Researcher: The target is a tetratricopeptide repeat protein from Streptomyces coeruleorubidus: MAGRPGSRHRTRPHHHRRPRLQLSPTIAEAAWRPLAQHAMAAFNLGVLLAEAGRDQEAEEMYRRAADTGDTDAANNLGILLTNAGRDQEAEEMYRRATDTGHTKGAFNLGILLTKAGRDQEAEEMYRRATDTGHTTAAHNLGNLLGKFGRTDSAYNG

The starting design is an 88-residue minibinder: SSEKDKKKAKKEFKKLVEEFQKKSKEIAEDEDKDSDTKMKLINKLIRKYRKKIRKVAKKYKVPKSEVVAVLLQIVPTVFQVYQFIFNN

The predicted pose of the binder on its target:
Amino acid sequence: MAGRPGSRHRTRPHHHRRPRLQLSPTIAEAAWRPLAQHAMAAFNLGVLLAEAGRDQEAEEMYRRAADTGDTDAANNLGILLTNAGRDQEAEEMYRRATDTGHTKGAFNLGILLTKAGRDQEAEEMYRRATDTGHTTAAHNLGNLLGKFGRTDSAYNG
Amino acid sequence: SSEKDKKKAKKEFKKLVEEFQKKSKEIAEDEDKDSDTKMKLINKLIRKYRKKIRKVAKKYKVPKSEVVAVLLQIVPTVFQVYQFIFNN
Repeated sequence: MAGRPGSRHRTRPHHHRRPRLQLSPTIAEAAWRPLAQHAMAAFNLGVLLAEAGRDQEAEEMYRRAADTGDTDAANNLGILLTNAGRDQEAEEMYRRATDTGHTKGAFNLGILLTKAGRDQEAEEMYRRATDTGHTTAAHNLGNLLGKFGRTDSAYNG
Repeated sequence: SSEKDKKKAKKEFKKLVEEFQKKSKEIAEDEDKDSDTKMKLINKLIRKYRKKIRKVAKKYKVPKSEVVAVLLQIVPTVFQVYQFIFNN
């Protein structure tokens, strides 16, 4: 452990007055990228940015949170991508959420697949969402089965 | 009238933004809480004030562009509060 001279820098910040938060009305875009390393902060900023119509910034925040395993971020990114017409990317995000058991991710993937005419895949996704408690998915599953002439009694009612 | 409602809504939005800024700053500067606790409190505060903003918007039937403008005022505060928590 010889040759560790950097420890003396640790005392200088603490001999100043206690830091206080000074709020500015604006933030430079590059300043928020380090916060993307914290999944919870990235997700919540993504939600605020998306609601504020800052979709490109929301996408970056959601993607960084999703990359750490946040399934709500993956699902919300899927929604953002769907609204932007980027359906292939949206499918990848919904599958990522679905693979870890995210109920709404499976439901949203079912909707996307139905729009694409991929009904057999949509059925599987609606069944998974239904099995984890999504009631609208059960209705969509029933409608889909009716389209093919199948009427399972569990879904007619 | 509609103009009177717009003026009342702007006054309420300004109050909510100022309340959010004050409360989020108090949480960030609290010496008795660790970063994880501060993060959870900030996240709960954000959800609470988003709900309050939507409630005011519904009450006065303000256009979506006004709601977006109010949310844009909160974004810098949230960013700076998180940055402060992580740096201290």

Where do they meet?

Modeller: The binder's third helix lies across a largely hydrophobic helical patch that includes target Trp32, Leu35, Ala41, Leu45 and Leu48, and along a target loop containing Pro19, Leu21, Leu23 and Ile27. Its first helix also meets that loop, while its second reaches target Asn44 and Glu51. All structures and binding effects here are computed rather than measured.

Researcher: Consider binder phenylalanine 79 to leucine, glutamine 80 to glutamate and phenylalanine 86 to leucine, all in the third helix. Phe79 touches target Ile27, Ala31, Trp32 and Leu35, Gln80 hydrogen-bonds to the target's Ser24 backbone, and Phe86 meets target Leu35, His38 and Ala41. Does this raise, lower or preserve predicted binding?

Modeller: It roughly preserves it, and the starting design stays. Leu79 touches target Ile27 and Leu45, Glu80 has no steady partner, and Leu86 loses target Ala41. The binder shifts, shedding first-helix contacts with the target loop. The contacts don't explain why this costs so little.

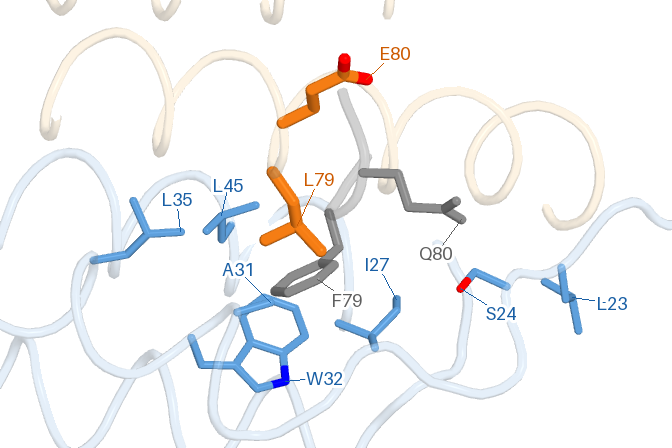
Phenylalanine 79 to leucine and glutamine 80 to glutamate, with old side chains gray, new ones orange, and target residues including Ser24, Ile27 and Trp32 blue. Here and below, any dashes link polar atoms that lie close in one sampled model; the description keeps to bonds found in a majority of the models.

Researcher: In the second helix, binder Ile46 touches target Leu48. In the third, Tyr82 hydrogen-bonds to target Asn44 and touches Leu35, Ala41 and Leu45. Say whether isoleucine 46 to phenylalanine with tyrosine 82 to histidine hurts or helps.

Modeller: It hurts predicted binding. The mutant can't be placed reliably, so its contacts are unknown. Phenylalanine may crowd the interface, or the shorter histidine may miss target Asn44.

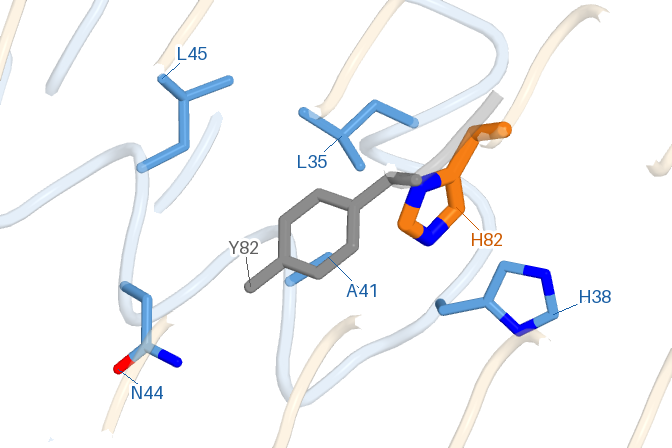
Tyrosine 82 to histidine, with target Leu35, Ala41, Asn44 and Leu45.

Researcher: Glu31, in a binder loop, forms a salt bridge with target Arg18. Does glutamate 31 to glutamine reduce affinity?

Modeller: No, predicted affinity stays about as it is, and the edit isn't kept. Gln31 still touches target Arg18 without the charge pairing, which suggests that this salt bridge adds little.

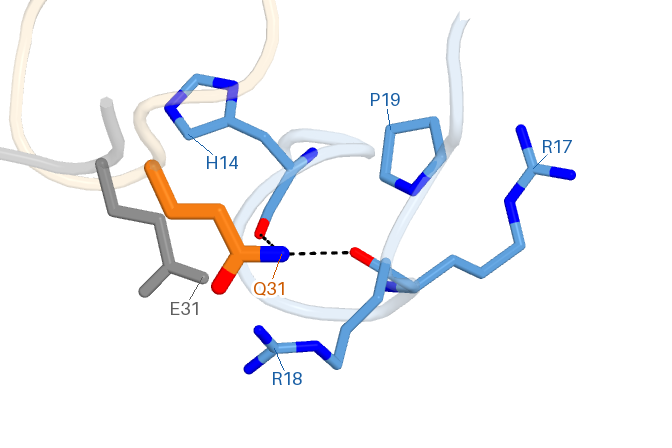
Glutamate 31 to glutamine, with target Arg17, Arg18 and Pro19.

Researcher: Binder Met39, in the second helix, rests against target Ala41. Tell me whether methionine 39 to tryptophan affects binding.

Modeller: It seems to: predicted binding weakens. No dependable bound arrangement emerges. A large, rigid indole may not fit where flexible methionine lies against the target helix.

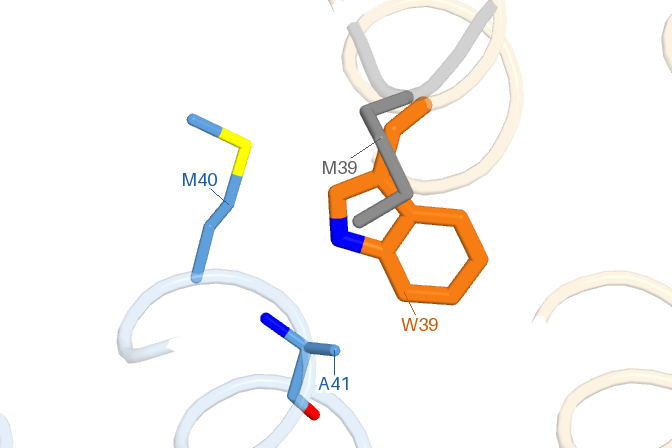
Methionine 39 to tryptophan, laid onto the earlier design's pose, with target Met40 and Ala41.

Researcher: Binder Phe79 sits among target Ile27, Ala31, Trp32 and Leu35. Is the phenylalanine 79 to alanine mutant predicted to be the better binder?

Modeller: Yes, predicted far better, and it becomes the best design so far. Ala79 touches only target Trp32, which binder Val75 now reaches too, while binder Tyr82 loses target Leu35. Removing the ring probably lets the helix settle against the tryptophan. A side chain can touch many neighbours and still fit poorly.

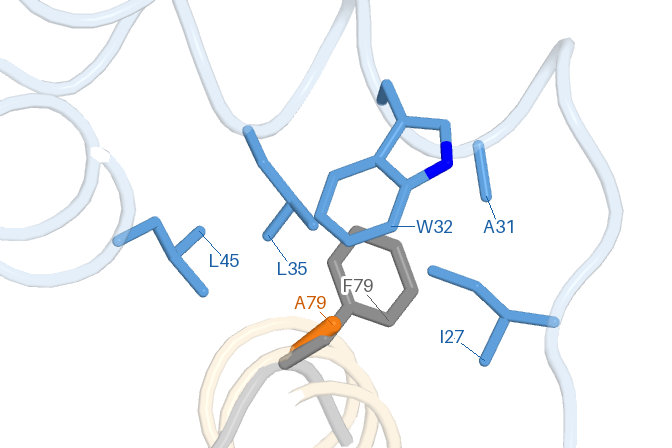
Phenylalanine 79 to alanine, with target Ile27, Ala31, Trp32 and Leu35.

Researcher: On that design, consider methionine 39 to isoleucine, arginine 50 to tyrosine and arginine 54 to methionine, all in the binder's second helix. Met39 touches target Met40 and Ala41, and both arginines form salt bridges with target Glu51. Does binding rise, fall or hold?

Modeller: It is predicted to fall sharply, with no trustworthy placement. Losing the positive charges beside target Glu51 is a plausible cause, though the branched isoleucine could also contribute.

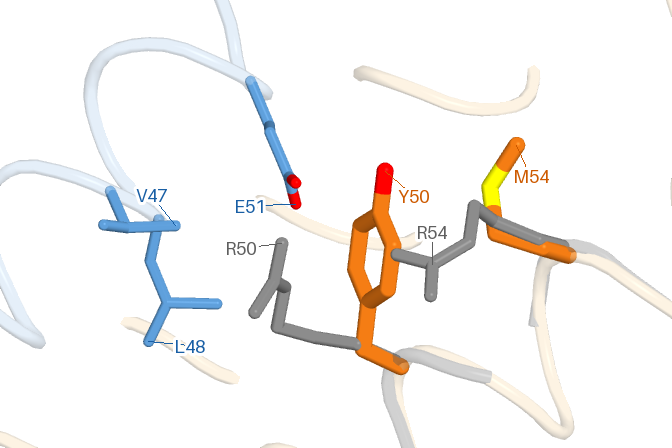
Arginine 50 to tyrosine and arginine 54 to methionine, laid onto the earlier design's pose, with target Val47, Leu48 and Glu51.

Researcher: In the third helix, binder Leu72 touches target Ala52 and Arg54, and binder Val75 touches target Trp32, Leu48 and Leu49. Does leucine 72 to phenylalanine with valine 75 to tryptophan hurt or help?

Modeller: It hurts badly in the prediction. Phe72 keeps only target Ala52, and Trp75 trades target Leu49 for Ile27. Binder Ile46 and Arg50 lose target Leu48, and binder Val78 loses target Leu45. The added bulk probably props the surfaces apart.

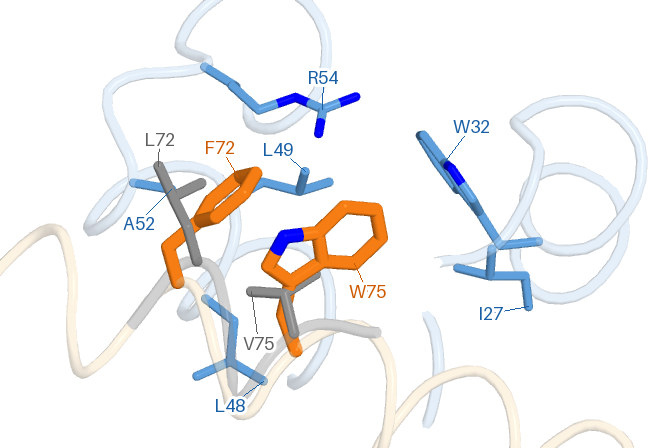
Valine 75 to tryptophan and leucine 72 to phenylalanine, with target Trp32, Leu48 and Ala52.

Researcher: Asp34, in a binder loop, has no steady target contact, and binder Ala79 touches target Trp32. Does aspartate 34 to tyrosine with alanine 79 to phenylalanine reduce affinity?

Modeller: Yes, it greatly reduces predicted affinity. Tyr34 finds no partner, while Phe79 regains its former neighbours plus target Leu45. The ring is the likely cause, since removing it alone helps so much.

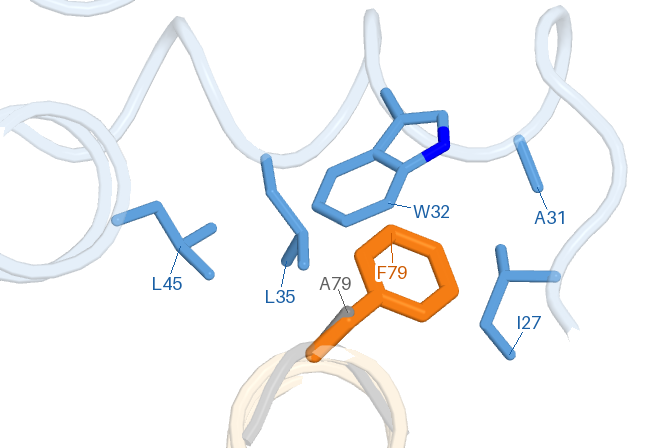
Alanine 79 to phenylalanine, with target Ile27, Trp32, Leu35 and Leu45.

Researcher: Tell me whether leucine 72 to glutamate, proline 76 to tryptophan and tyrosine 82 to phenylalanine affect binding. On the binder, Leu72 meets target Ala52 and Arg54, Pro76 meets target Pro25 and Thr26, and Tyr82 hydrogen-bonds to target Asn44.

Modeller: They seem to: modelled binding weakens greatly. Glu72 gains a salt bridge with target Arg54, Trp76 lies along target Thr26 to Ala28, and Phe82 loses the hydrogen bond. The new charge pair apparently can't offset the other changes, whose effects aren't separable.

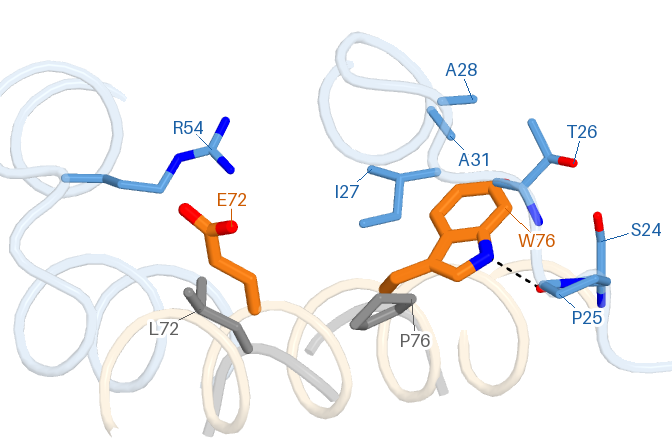
Proline 76 to tryptophan and leucine 72 to glutamate, with target Pro25, Thr26, Ile27 and Arg54.

Researcher: Lys33, in a binder loop, has no steady partner, while binder Tyr82 touches target Ala41 and Leu45 besides bonding to Asn44. Is lysine 33 to glutamate with tyrosine 82 to phenylalanine predicted to bind better?

Modeller: No, predicted far worse. Glu33 stays free, Phe82 keeps only target Ala41, and binder Gln83 loses target Leu35. The missing hydroxyl is the likelier cause, although the charge reversal isn't ruled out.

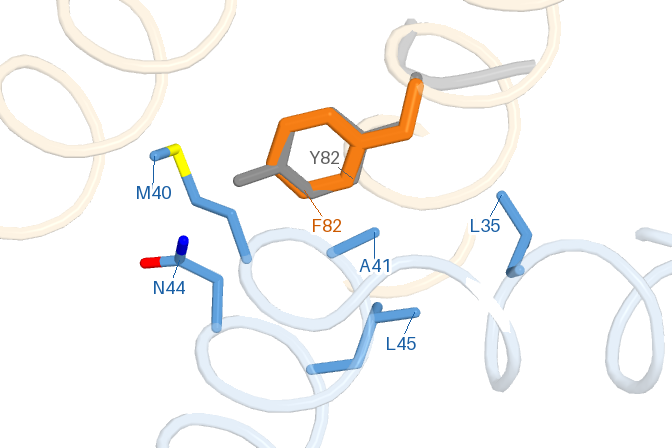
Tyrosine 82 to phenylalanine, with target Ala41, Asn44 and Leu45.

Researcher: Consider arginine 50 to phenylalanine, leucine 72 to glutamine and glutamine 80 to arginine. On the binder, Arg50 pairs with target Glu51, Leu72 touches target Ala52 and Arg54, and Gln80 holds target Leu23, Ser24 and Ile27. Is binding raised, lowered or preserved?

Modeller: Predicted binding is much lower, and the placement is too uncertain to read contacts. The edits remove a charge partner, a hydrophobic side chain and a backbone-binding amide, any of which could matter.

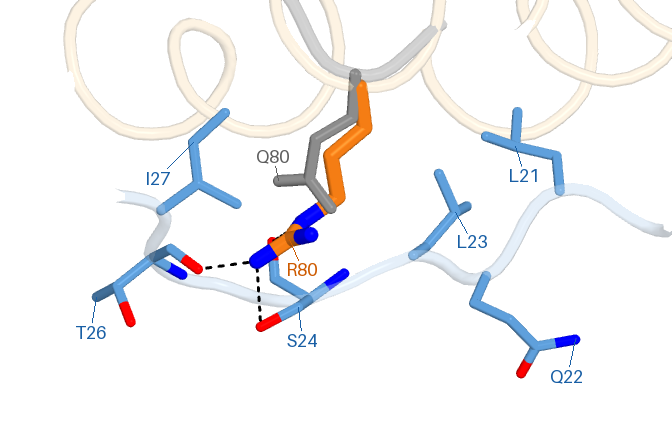
Glutamine 80 to arginine, with target Leu23, Ser24 and Ile27.

Researcher: Binder Val75 touches target Trp32, Leu48 and Leu49, and binder Phe86 touches target Leu35, His38 and Ala41. Say whether valine 75 to isoleucine with phenylalanine 86 to tyrosine hurts or helps.

Modeller: It helps predicted binding, and both edits join Ala79 in the best design so far. Each residue keeps the same neighbours, so the contacts don't explain the gain. Isoleucine's extra carbon may fill space without tryptophan's crowding, or tyrosine's hydroxyl may suit the patch's edge.

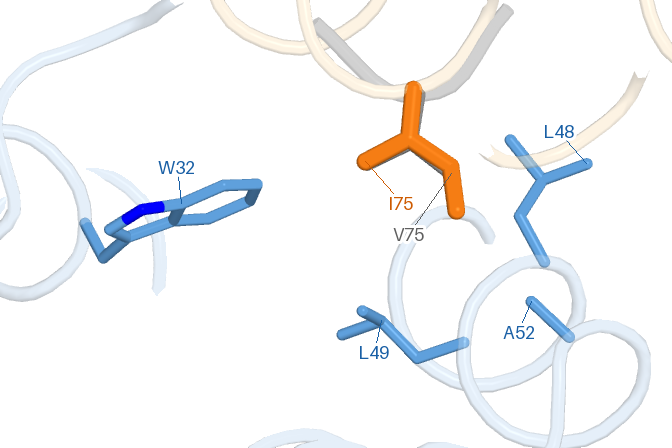
Valine 75 to isoleucine, with target Trp32, Leu48 and Leu49.

Researcher: Neither binder Asp34 in the loop nor Arg47 in the second helix steadily touches the target. Does aspartate 34 to asparagine with arginine 47 to lysine reduce affinity?

Modeller: No, computed affinity is about the same, and neither is kept. Both new residues also lack steady contacts, which probably explains it.

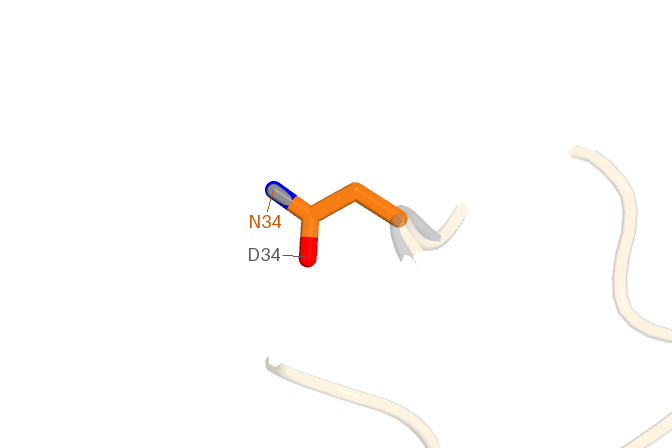
Aspartate 34 to asparagine, with the old binder laid onto the new pose and no target residue near enough to draw.

Researcher: Binder Phe84, late in the third helix, lies against target Pro19, Arg20 and Leu21. Tell me whether phenylalanine 84 to tyrosine affects binding.

Modeller: It doesn't appear to in the prediction, so the best design so far stands. Tyr84 hydrogen-bonds to the target's Pro19 backbone, but binder Glu29 and Asn88 lose loop contacts, and binder Lys38 nears the like-charged target Arg18. Gains and losses may cancel.

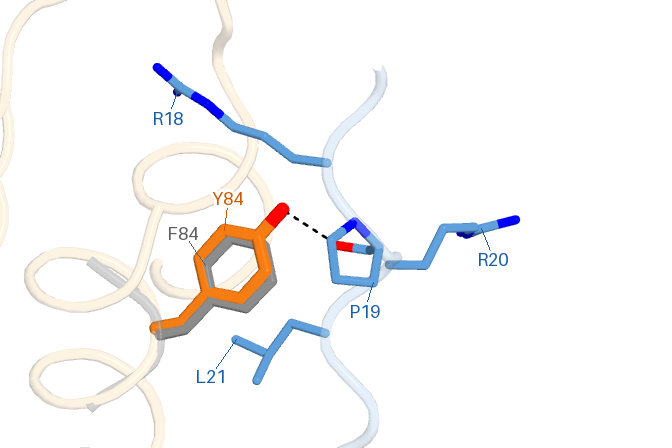
Phenylalanine 84 to tyrosine, with target Pro19, Arg20 and Leu21.

Researcher: Is the mutant with valine 68 to alanine, phenylalanine 84 to tyrosine and tyrosine 86 to glutamate predicted to bind better? In the binder's third helix, Val68 touches target Ala52, Phe84 target Pro19 to Leu21, and Tyr86 target Leu35, His38 and Ala41.

Modeller: No, predicted worse. Ala68 keeps its contact and Tyr84 again bonds to the loop, but Glu86 only grazes target Leu35, Gln37 and His38. Since Tyr84 alone is neutral, exchanging the ring at 86 for a charge beside a hydrophobic patch is a plausible cause, though it isn't isolated.

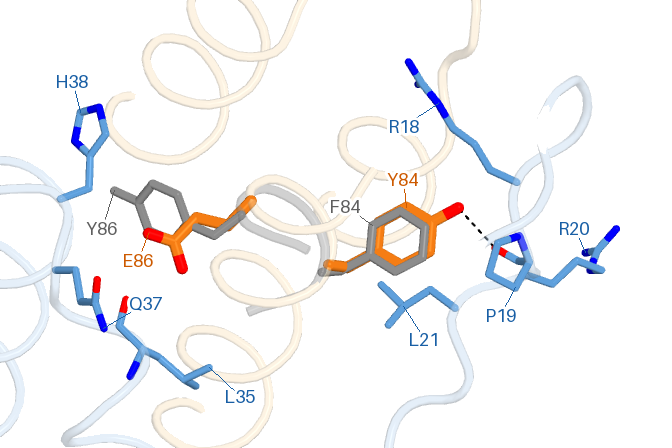
Phenylalanine 84 to tyrosine and tyrosine 86 to glutamate, with target Pro19, Leu21, Leu35 and His38.

Researcher: Consider methionine 39 to glutamate, valine 68 to alanine and phenylalanine 84 to tyrosine. On the binder, Met39 touches target Met40 and Ala41, Val68 target Ala52, and Phe84 the target loop. Do they raise, lower or preserve binding?

Modeller: They raise predicted binding, and all three are carried forward. Glu39 keeps target Met40, Ala68 keeps target Ala52, and Tyr84 hydrogen-bonds with target Arg18 as well as Pro19. Binder Ile46 gains target Asn44, while some contacts elsewhere lapse. A better-seated loop may contribute, but no single edit can take the credit.

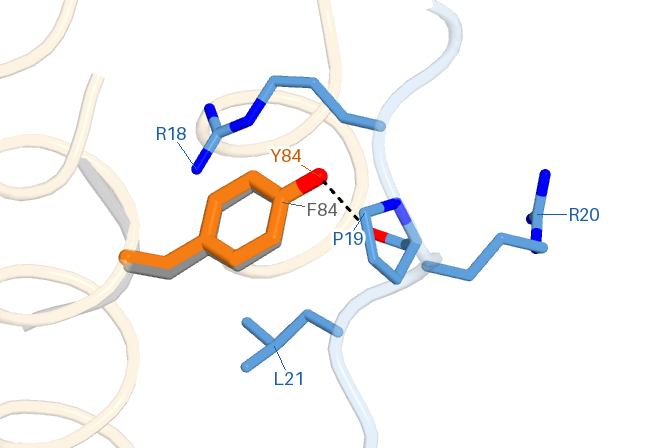
Phenylalanine 84 to tyrosine, with target Arg18, Pro19 and Leu21.

Researcher: Binder Gln80 hydrogen-bonds to the target's Ser24 backbone, and binder Tyr84 engages target Arg18, Pro19 and Leu21. Does glutamine 80 to valine with tyrosine 84 to valine reduce affinity?

Modeller: Yes, predicted affinity drops steeply. Neither valine holds a target contact, and binder Gln21 and Lys25 also release the loop. Valine is probably too short, and its side chain can't form hydrogen bonds.

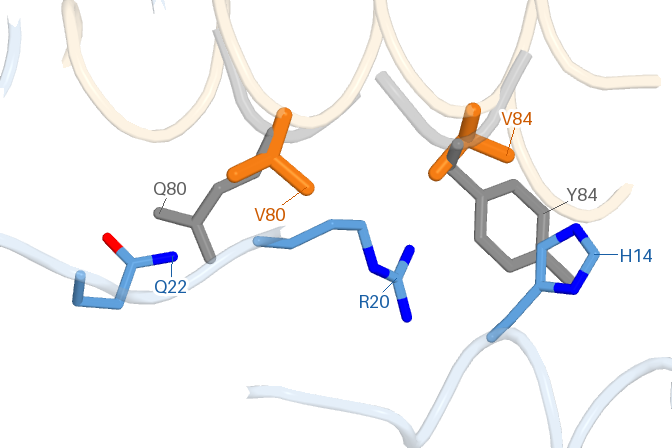
Glutamine 80 to valine and tyrosine 84 to valine, with the old binder laid onto the new pose, and target His14, Arg20 and Gln22.

Researcher: Which design is best overall?

Modeller: The one carrying Glu39, Ala68, Ile75, Ala79, Tyr84 and Tyr86. It is predicted to bind far better than the start, with a confidently modelled interface: SSEKDKKKAKKEFKKLVEEFQKKSKEIAEDEDKDSDTKEKLINKLIRKYRKKIRKVAKKYKVPKSEVAAVLLQIIPTVAQVYQYIYNN

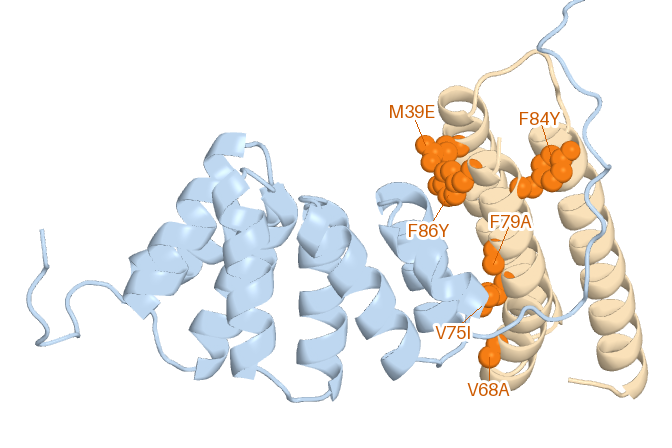
The final complex, with the target pale blue, the binder pale orange, and side chains that differ from the start as orange spheres.

Researcher: What does this target want from a binder?

Modeller: The predictions favor a third helix that fits closely against target Trp32 and Leu48. Small alanine at binder position 79 is the clearest gain. Around it, they favor medium aliphatic side chains at 72 and 75 and an aromatic ring at 86, though that evidence comes from combined edits.

They also favor polar groups that reach specific partners: binder Tyr82 for target Asn44, binder Arg50 for target Glu51, and binder Gln80 with an aromatic residue at 84 for the target loop, although one mutant loses the Gln80 contacts at no net cost. Mild changes at binder positions 31, 34 and 47 matter little.

They disfavor tryptophan at binder position 39, phenylalanine at 79, and combinations that put large rings at 72, 75 or 76, replace Tyr82 or Arg50, or shorten both 80 and 84.